# Nanobody substitutions against a bacterial TusA family sulfurtransferase

The site on this bacterial TusA family sulfurtransferase mixes nonpolar side chains with charges of both signs. A binder has to cover the nonpolar surface while leaving each nearby charge either a partner or access to water.

Target sequence: MATAKPDWSCTHEFDGGEKECGELLLDLRLYFDPLEAGARVCVIANDPGAWIDLPAWCRVTGHRLLDKVHPFYLIEKKSI

Starting nanobody (VHH): QVQLQESGGGLVQAGGSLRLSCTYSGQTSSIEDMGWFRQAPGKERETVATIEMRGGRTQYADAVKGRFTISRDNAKDTVYLEMNSLKPEDTAVYYCASPSSGTYLFYSGNWGQGTQVTVSS

Co-folded model of the target and the binder:
């Protein structure tokens, strides 16, 4: 059974597709840089490593990982 | 710091069963999730199953749904993957991992050694 997209309230969507985590995290950094604080992004990331690396990325950057149901991740852009 | 160790792999005939174990130690109160992953020869690594330690929410890859069960035993600090109705295409190295480990797999490159499962026809 394919995982259905959760019913999250997102302001943005980022489709990471099949990108591996090196490329994925670079593209996510670029995507998140201009976002307003509090923006809620539904990230799609199929790389199995994303289940480990996206939570770590959120810890390092300060963005909040609000929920994850692989391959979907709800990430809130850090506030000031 | 949390340490994870896989065990329970082996050689089994198609249609058989195995149970894998992922034992965790260290600051185990920080573990919120555990997952099983696999990589077959010549294929990309894939997610097999995940479990939330609180609430017990599970996910399974379509290829294993109905055949594999992820579960936990908090008394033994262990997460299991019970694999039934095994097929040759389940042959792979199996890994456990947790987001609570605090480090990137991308930077470390280190999924650990894993445990080999070989299903013969």

On the target, Trp51, Ile52, Pro55 and Ala56 formed a helical surface shared with Asp53 and Arg59, and a strand carried Asp67, Lys68 and Val69. The starting nanobody placed Asp33, Phe37, Thr50 and Pro99 against target Trp51, reached the strand with CDR2, and laid CDR3 along the helical surface. Numbering is sequential along each chain and follows no antibody scheme.

Every structure and binding outcome here is a computational prediction, not an experimental measurement. Each round changed the baseline, meaning the best design up to that point, and was compared with it. Substitutions always refer to the nanobody.

## Round 1: Gly35Ser

Gly35Ser, in CDR1, was strongly disfavored by the calculation. The glycine had only grazed target Trp51, and the serine variant yielded no reliable model of the complex. Glycine has no side chain, so it may have left room that the indole or neighboring nanobody residues needed. The starting design remained the baseline.

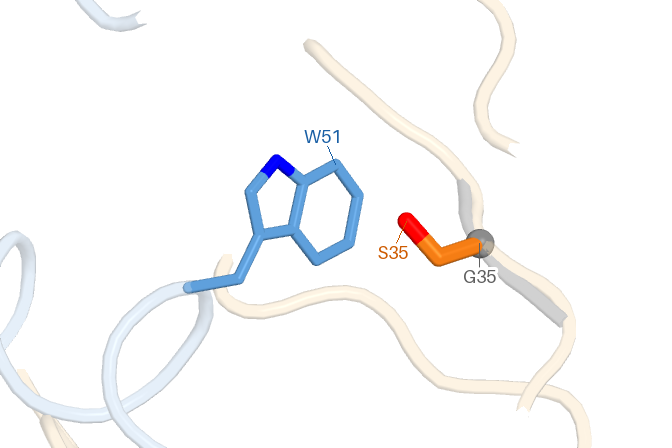
Gly35Ser near target Trp51, with the variant laid onto the earlier pose; close-ups show the old side chain in gray, the new one in orange and target residues in blue. Dashes in these pictures mark polar contacts in a single prediction; the text counts only contacts that most of the models share.

## Round 2: Pro99Glu and Tyr104Leu

Predicted binding improved with the CDR3 pair Pro99Glu and Tyr104Leu. Pro99 had rested on target Trp51, Ile52 and Pro55, with a backbone hydrogen bond to Arg59. Glu99 stayed against Trp51 and Pro55 and formed salt bridges with target Arg59 and Lys68. Glutamate plausibly suited this spot because its methylene groups could lie on the rings while its carboxylate reached the basic residues.

Tyr104 had covered target Leu25, Ala56, Trp57 and Val60, whereas Leu104 merely brushed Ala56. Elsewhere in the loop, nanobody Leu105 settled on target Asp53 and Ala56, and Ser101 gained a backbone hydrogen bond to target Arg59. Both substitutions were carried forward, though this round could not divide the credit.

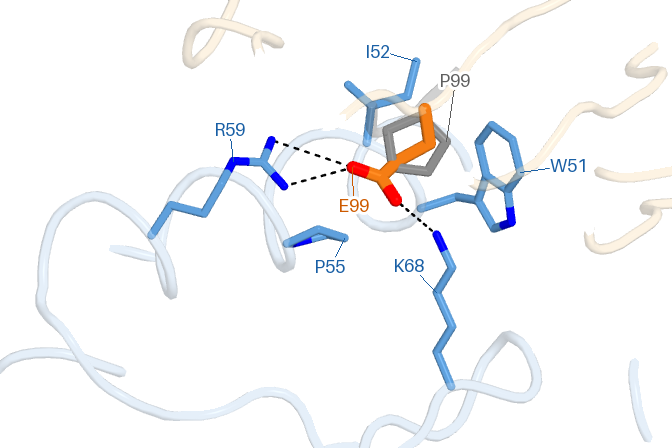
Pro99Glu with target Trp51, Ile52, Pro55, Arg59 and Lys68.

## Round 3: Glu99Leu

Glu99Leu sharply reduced predicted binding, and no dependable pose emerged. Leucine offered nonpolar surface for target Trp51 and Pro55 but could not pair with Arg59 or Lys68. This single change suggested that the carboxylate mattered, although the uncharged proline had supported a pose in the starting loop. Glu99 was retained.

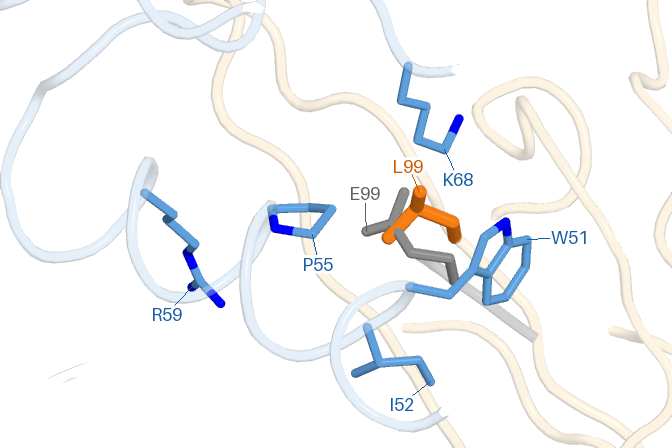
Glu99Leu beside target Trp51, Ile52, Pro55, Arg59 and Lys68.

## Round 4: Gln59Met, Thr103Gly and Phe106Arg

The calculation disfavored the combination of Gln59Met, Thr103Gly and Phe106Arg. In CDR2, methionine preserved the glutamine's contact with target Val69 but lost its hydrogen bond to the Lys68 backbone. In CDR3, Gly103 gave up the backbone hydrogen bond that threonine had made with target Arg59. Phe106 had lain against target Cys21, Gly22, Leu25 and Asp53, with a backbone hydrogen bond to Asp53, while arginine found no lasting partner. Any of these losses could have contributed, and the set was dropped.

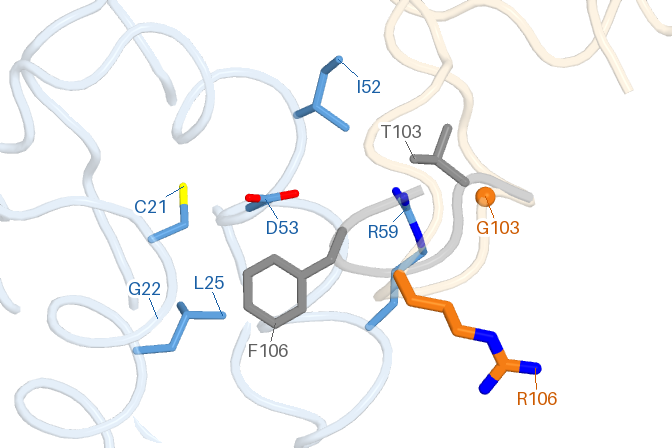
Phe106Arg and Thr103Gly with target Cys21, Gly22, Leu25, Ile52, Asp53 and Arg59.

## Round 5: Thr50Phe

Thr50Phe, in CDR2, was favored by the calculation. Threonine had touched only target Trp51, but the phenyl ring also reached Met1 and His70. Framework Thr47 of the nanobody gained contacts with target Pro48 and His70 as well. The larger aromatic side chain probably filled space that threonine had left open between the helix and the His70 loop. Phe50 joined the baseline.

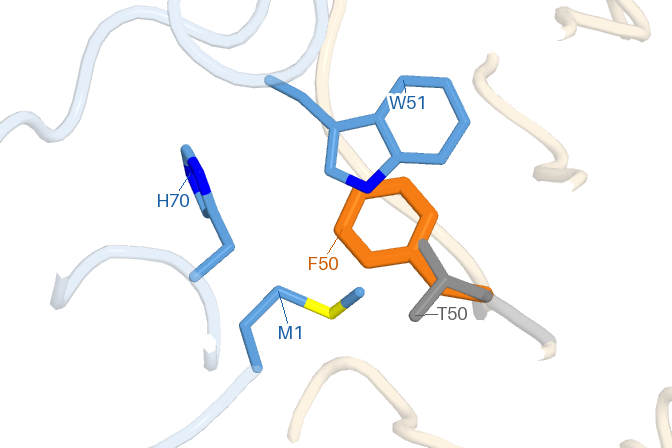
Thr50Phe with target Met1, Trp51 and His70.

## Round 6: Asp33Gly, Gln59Asn and Phe106Leu

Together, Asp33Gly, Gln59Asn and Phe106Leu caused a large drop in predicted binding and left no trustworthy pose. Glycine removed the CDR1 aspartate that had leaned on target Trp51 and paired with Lys68. Asparagine shortened the amide side chain that had reached the backbone of target His70, and leucine replaced the ring lying on target Cys21, Leu25 and Asp53. The lost salt bridge was a plausible cause, but it was not isolated. The baseline stood.

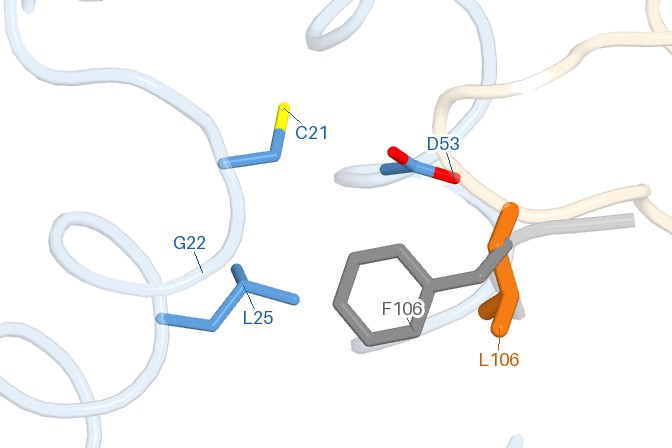
Phe106Leu near target Cys21, Gly22, Leu25 and Asp53, with the variant overlaid on the earlier pose.

## Round 7: Ser101Glu and Phe106Arg

Predicted binding was reduced by Ser101Glu with Phe106Arg. This time Arg106 formed salt bridges with target Asp47 and Asp53, touched Cys21 and Ile52, and kept the backbone hydrogen bond to Asp53. However, position 106 lost target Leu25, and nanobody Leu105 came away from target Leu25, Ala56 and Trp57. Glu101 lost serine's backbone hydrogen bond to target Arg59 and made no salt bridge in return. The new ion pairs apparently did not repay these losses, and neither substitution was kept.

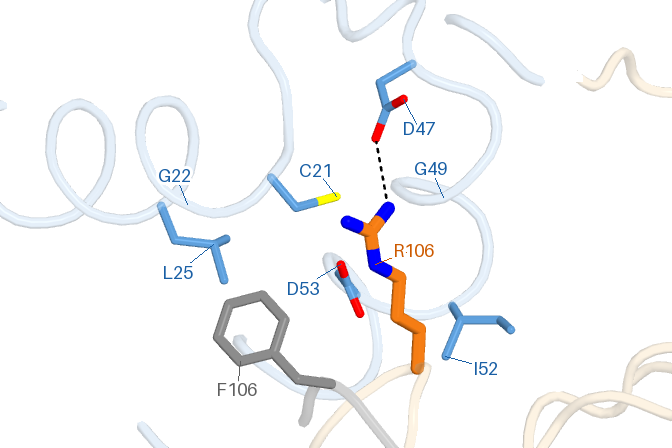
Phe106Arg among target Cys21, Gly22, Leu25, Asp47, Gly49, Ile52 and Asp53.

## Round 8: Arg57Gly

The calculation strongly disfavored Arg57Gly, for which it found no reliable binding arrangement. This CDR2 arginine had paired with target Asp67 and hydrogen-bonded to the Lys68 backbone. It may also have offset the repulsion between Asp67 and the nearby nanobody Glu52. Glycine could do none of this and may have loosened the loop. Arg57 stayed.

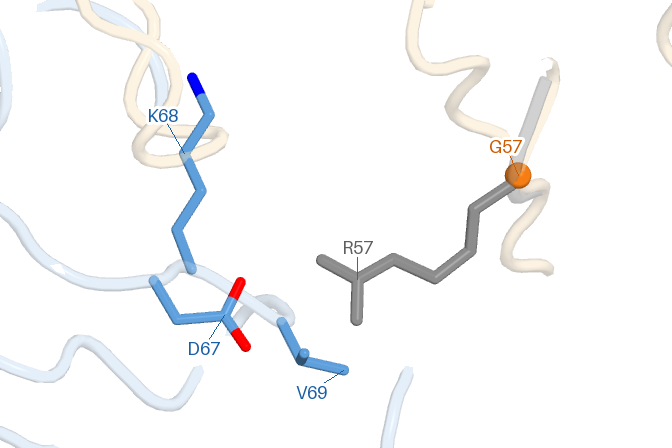
Arg57Gly near target Asp67, Lys68 and Val69, with the variant placed on the earlier pose.

## Round 9: Gly35Ala, Ser100Asp and Leu104Ile

Predicted binding fell steeply with Gly35Ala, Ser100Asp and Leu104Ile, and the complex could not be modelled with confidence. Ser100 had made a backbone hydrogen bond to target Arg59, while Leu104 had only skimmed target Ala56. Alanine added a methyl group near target Trp51, consistent with the crowding suspected in round 1, but the CDR3 changes could also have been responsible. All were discarded.

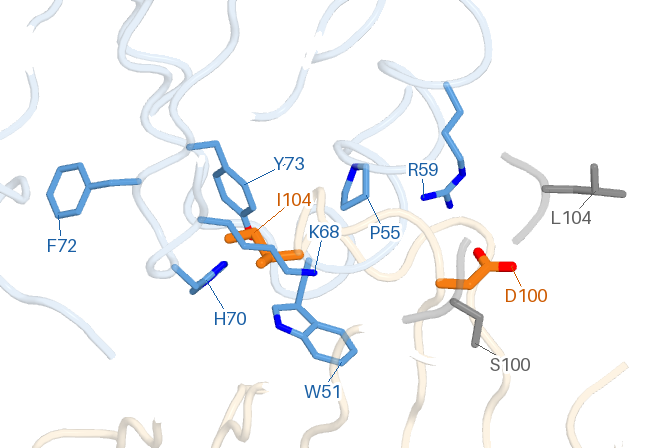
Leu104Ile and Ser100Asp, overlaid on the earlier pose, with target Trp51, Pro55, Arg59, Lys68, His70, Phe72 and Tyr73.

## Round 10: Ser98Asp, Leu105Glu and Phe106Tyr

The CDR3 substitutions Ser98Asp, Leu105Glu and Phe106Tyr improved predicted binding. Asp98, like serine, sat at the fringe of target Trp51 and Ile52. Leu105 had covered target Leu25, Asp53, Ala56 and Trp57, but Glu105 kept only a glancing contact with Ala56. Tyr106 took over Leu25, Ala56 and Trp57, giving up the phenylalanine's contacts with target Cys21 and Asp53.

The nonpolar patch thus stayed covered, now by position 106. Neither new acid formed a salt bridge with the target, and the contacts did not explain the gain. All three substitutions entered the baseline.

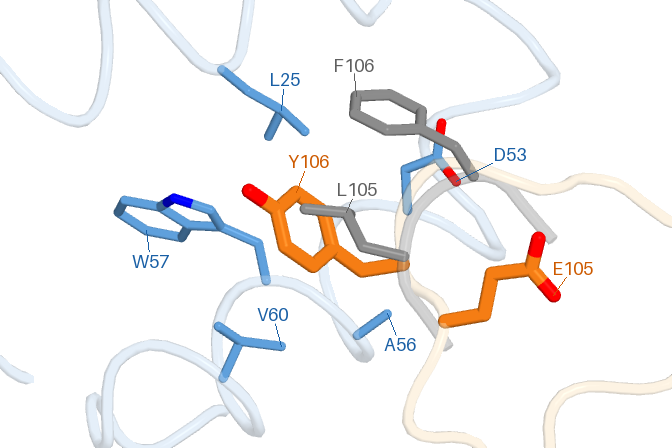
Phe106Tyr and Leu105Glu with target Leu25, Asp53, Ala56, Trp57 and Val60, the old binder laid onto the new pose.

## Round 11: Asp33Tyr, Ala97Gln and Ser100Arg

Asp33Tyr, Ala97Gln and Ser100Arg were heavily disfavored by the calculation, which gave no credible pose. Tyrosine removed the charge that had paired with target Lys68. Glutamine added bulk where alanine had lightly touched target Trp51 and Ile52, and arginine put a positive charge on a residue whose backbone had bonded to target Arg59. Lost pairing, crowding and repulsion were all possible causes. The baseline was unchanged.

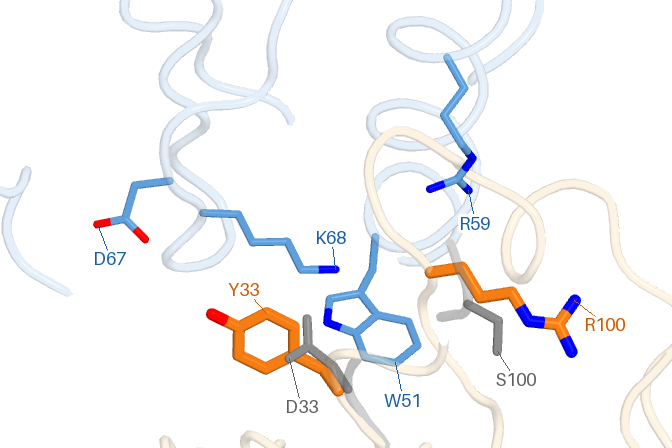
Asp33Tyr and Ser100Arg near target Trp51, Arg59, Asp67 and Lys68, with the variant superposed on the earlier pose.

## Round 12: Phe50Thr and Tyr106Phe

Restoring the starting residues through Phe50Thr and Tyr106Phe greatly reduced predicted binding. Thr50 still touched target Met1 and Trp51 but missed His70, and nanobody Thr47 lost target Pro48 and His70. Phe106 kept the tyrosine's contacts with target Leu25, Ala56 and Trp57 and added Asp53. Read alongside round 5, this pointed to position 50 as the likelier cause. Neither reversion was adopted.

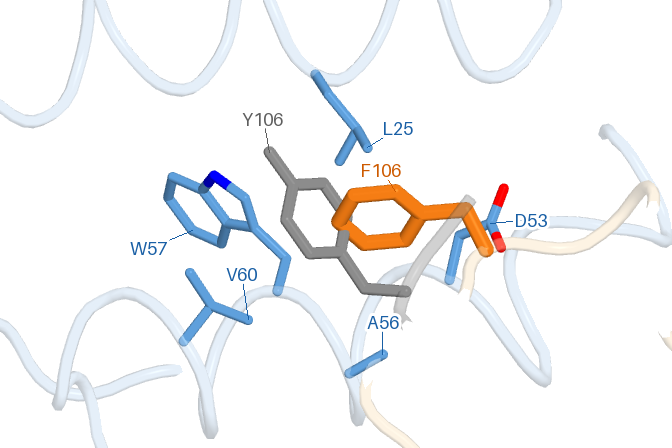
Tyr106Phe with target Leu25, Asp53, Ala56, Trp57 and Val60.

## Round 13: Tyr106Ala

Tyr106Ala left predicted binding essentially unchanged. Alanine made no persistent contact with the target, so the tyrosine's packing on Leu25, Ala56 and Trp57 appeared dispensable in this baseline. A well-placed ring need not contribute much, and this result cautioned against crediting the tyrosine for round 10. With no gain from the change, Tyr106 remained.

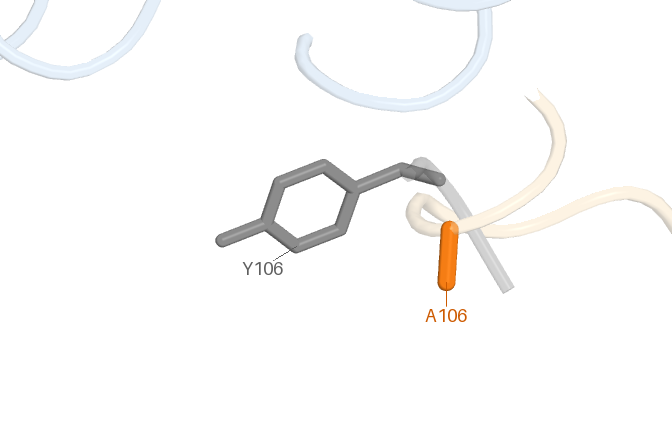
Tyr106Ala, with the old binder laid onto the new pose and no target residue close enough to be drawn.

## Round 14: Ala97Ile

Predicted binding was much reduced by Ala97Ile, with no convincing model of the complex. At the base of CDR3, alanine had made only slight contact with target Trp51 and Ile52. Isoleucine matched these neighbors in polarity, but its branched side chain probably did not fit. As at Gly35, a light contact did not seem to mean spare room. Ala97 was kept.

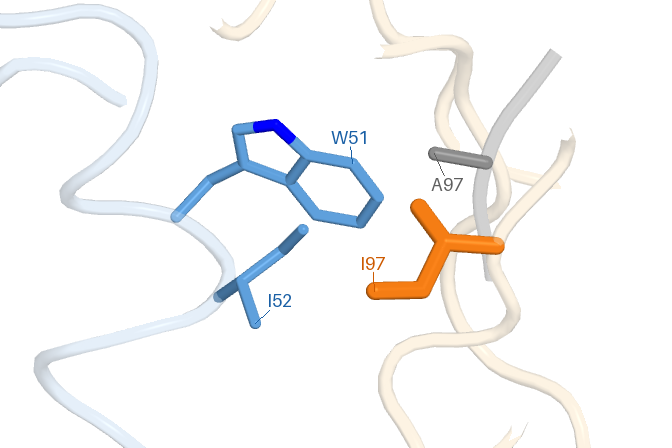
Ala97Ile beside target Trp51 and Ile52.

## Round 15: Gln59Trp, Glu99Ile and Tyr107Lys

The set Gln59Trp, Glu99Ile and Tyr107Lys was strongly disfavored by the calculation. The nanobody adopted a different pose, with its Trp59 on target Pro48 and Trp51. The glutamine had instead touched target Met1 and Val69 and hydrogen-bonded to the His70 backbone. Ile99 contacted target Ile52, without the salt bridges to Arg59 and Lys68, and Lys107 lost the tyrosine's faint contact with target Asp53. The polar interactions that disappeared may have helped to fix the original orientation. The baseline was retained.

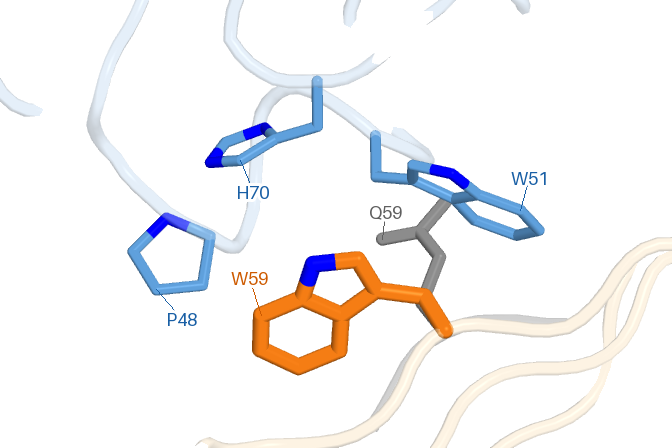
Gln59Trp with target Pro48, Trp51 and His70, the old binder superposed on the new pose.

## Round 16: Phe50Thr, Thr103Ser and Tyr107Trp

A large loss of predicted binding followed Phe50Thr, Thr103Ser and Tyr107Trp, and no pose was dependable. Thr103 had bonded to target Arg59 through its backbone, and Tyr107 had scarcely reached target Asp53. Removing the ring from between target Met1, Trp51 and His70 fitted round 12, though the loop substitutions may have added to the effect. None was carried forward.

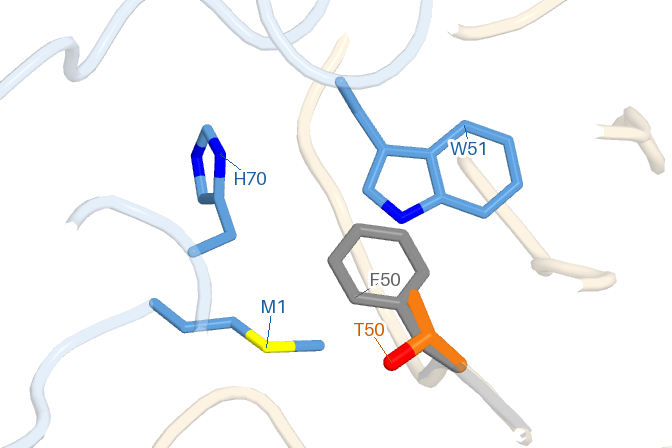
Phe50Thr near target Met1, Trp51 and His70, with the variant laid onto the earlier pose.

## Round 17: Glu99Ser and Tyr106Lys

Glu99Ser with Tyr106Lys markedly reduced predicted binding. The pose shifted, leaving Ser99 on target Ile52 with no pairing to Arg59 or Lys68, while Lys106 touched target Gly22 in place of the nonpolar patch. Nanobody Glu52 picked up a salt bridge with target Lys68, and nanobody Gln59 and Ala97 settled on target His70 and Ile52, respectively. In the framework, however, Phe37 lost target Trp51, and Thr47 lost target Pro48 and His70.

Given rounds 3 and 13, losing Glu99 was the likelier cause, although the lysine's charge could have contributed. The pair was set aside.

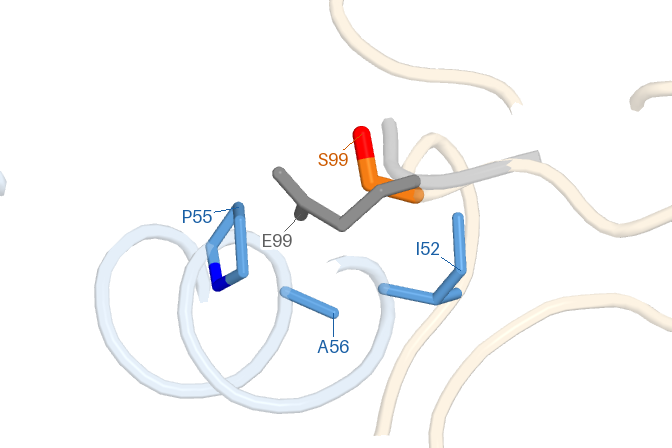
Glu99Ser with target Ile52, Pro55 and Ala56, the old binder overlaid on the new pose.

## Round 18: Gly35Ala and Ser101Gly

The calculation strongly disfavored Gly35Ala with Ser101Gly and produced no reliable pose. Ser101 had been only marginally in contact with target Arg59, though glycine could have made CDR3 more flexible. Every variant with a side chain at position 35 had fared poorly, which supported a lack of room near target Trp51, but only serine had been tested alone. The baseline held.

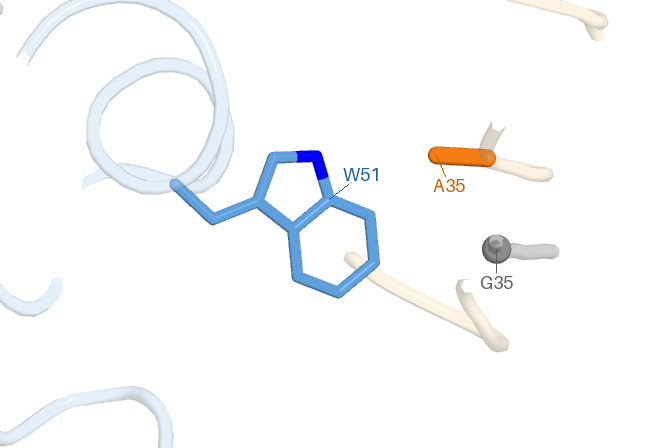
Gly35Ala next to target Trp51.

## The resulting design

The best design was the baseline from round 10, carrying Thr50Phe, Ser98Asp, Pro99Glu, Tyr104Leu, Leu105Glu and Phe106Tyr. Its predicted binding was greatly improved over the start, and its interface was modelled with moderate confidence.

Final sequence: QVQLQESGGGLVQAGGSLRLSCTYSGQTSSIEDMGWFRQAPGKERETVAFIEMRGGRTQYADAVKGRFTISRDNAKDTVYLEMNSLKPEDTAVYYCADESSGTLEYYSGNWGQGTQVTVSS

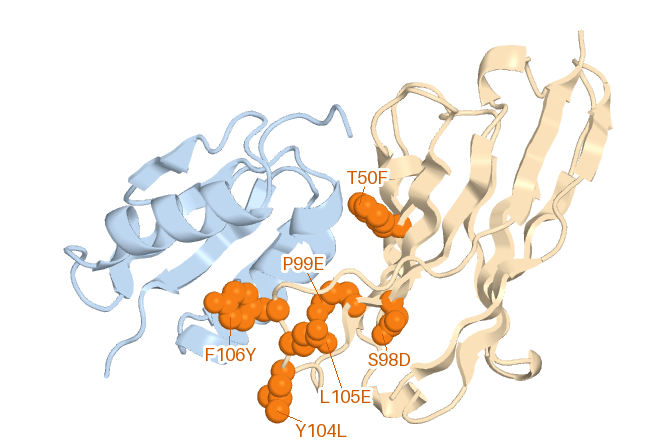
The whole final complex, with the target in pale blue, the nanobody in pale orange and side chains that differ from the start as orange spheres.

## What this target wants from a binder

The predictions favored a close fit around target Trp51. Nanobody Phe50 bridged it to target Met1 and His70, with the framework residues Phe37, Thr47 and Trp111 covering the surrounding surface. Positions 35 and 97 were best left as glycine and alanine, since every enlargement tried there was disfavored.

They also favored specific charge partners around that core: Glu99 for target Arg59 and Lys68, and Arg57 for target Asp67, each supported by a single substitution. Asp33, paired with target Lys68, and nanobody Gln59, bonded to the target His70 backbone, appeared worth keeping but were only changed in combination. The same applied to Ser100 and Thr103, whose backbones engaged target Arg59.

Covering target Leu25, Ala56 and Trp57 from position 106 appeared optional, although no variant with a basic residue there was favored. The predictions argued most clearly against crowding target Trp51, shrinking Phe50, or replacing the charges at nanobody positions 57 and 99 with neutral residues.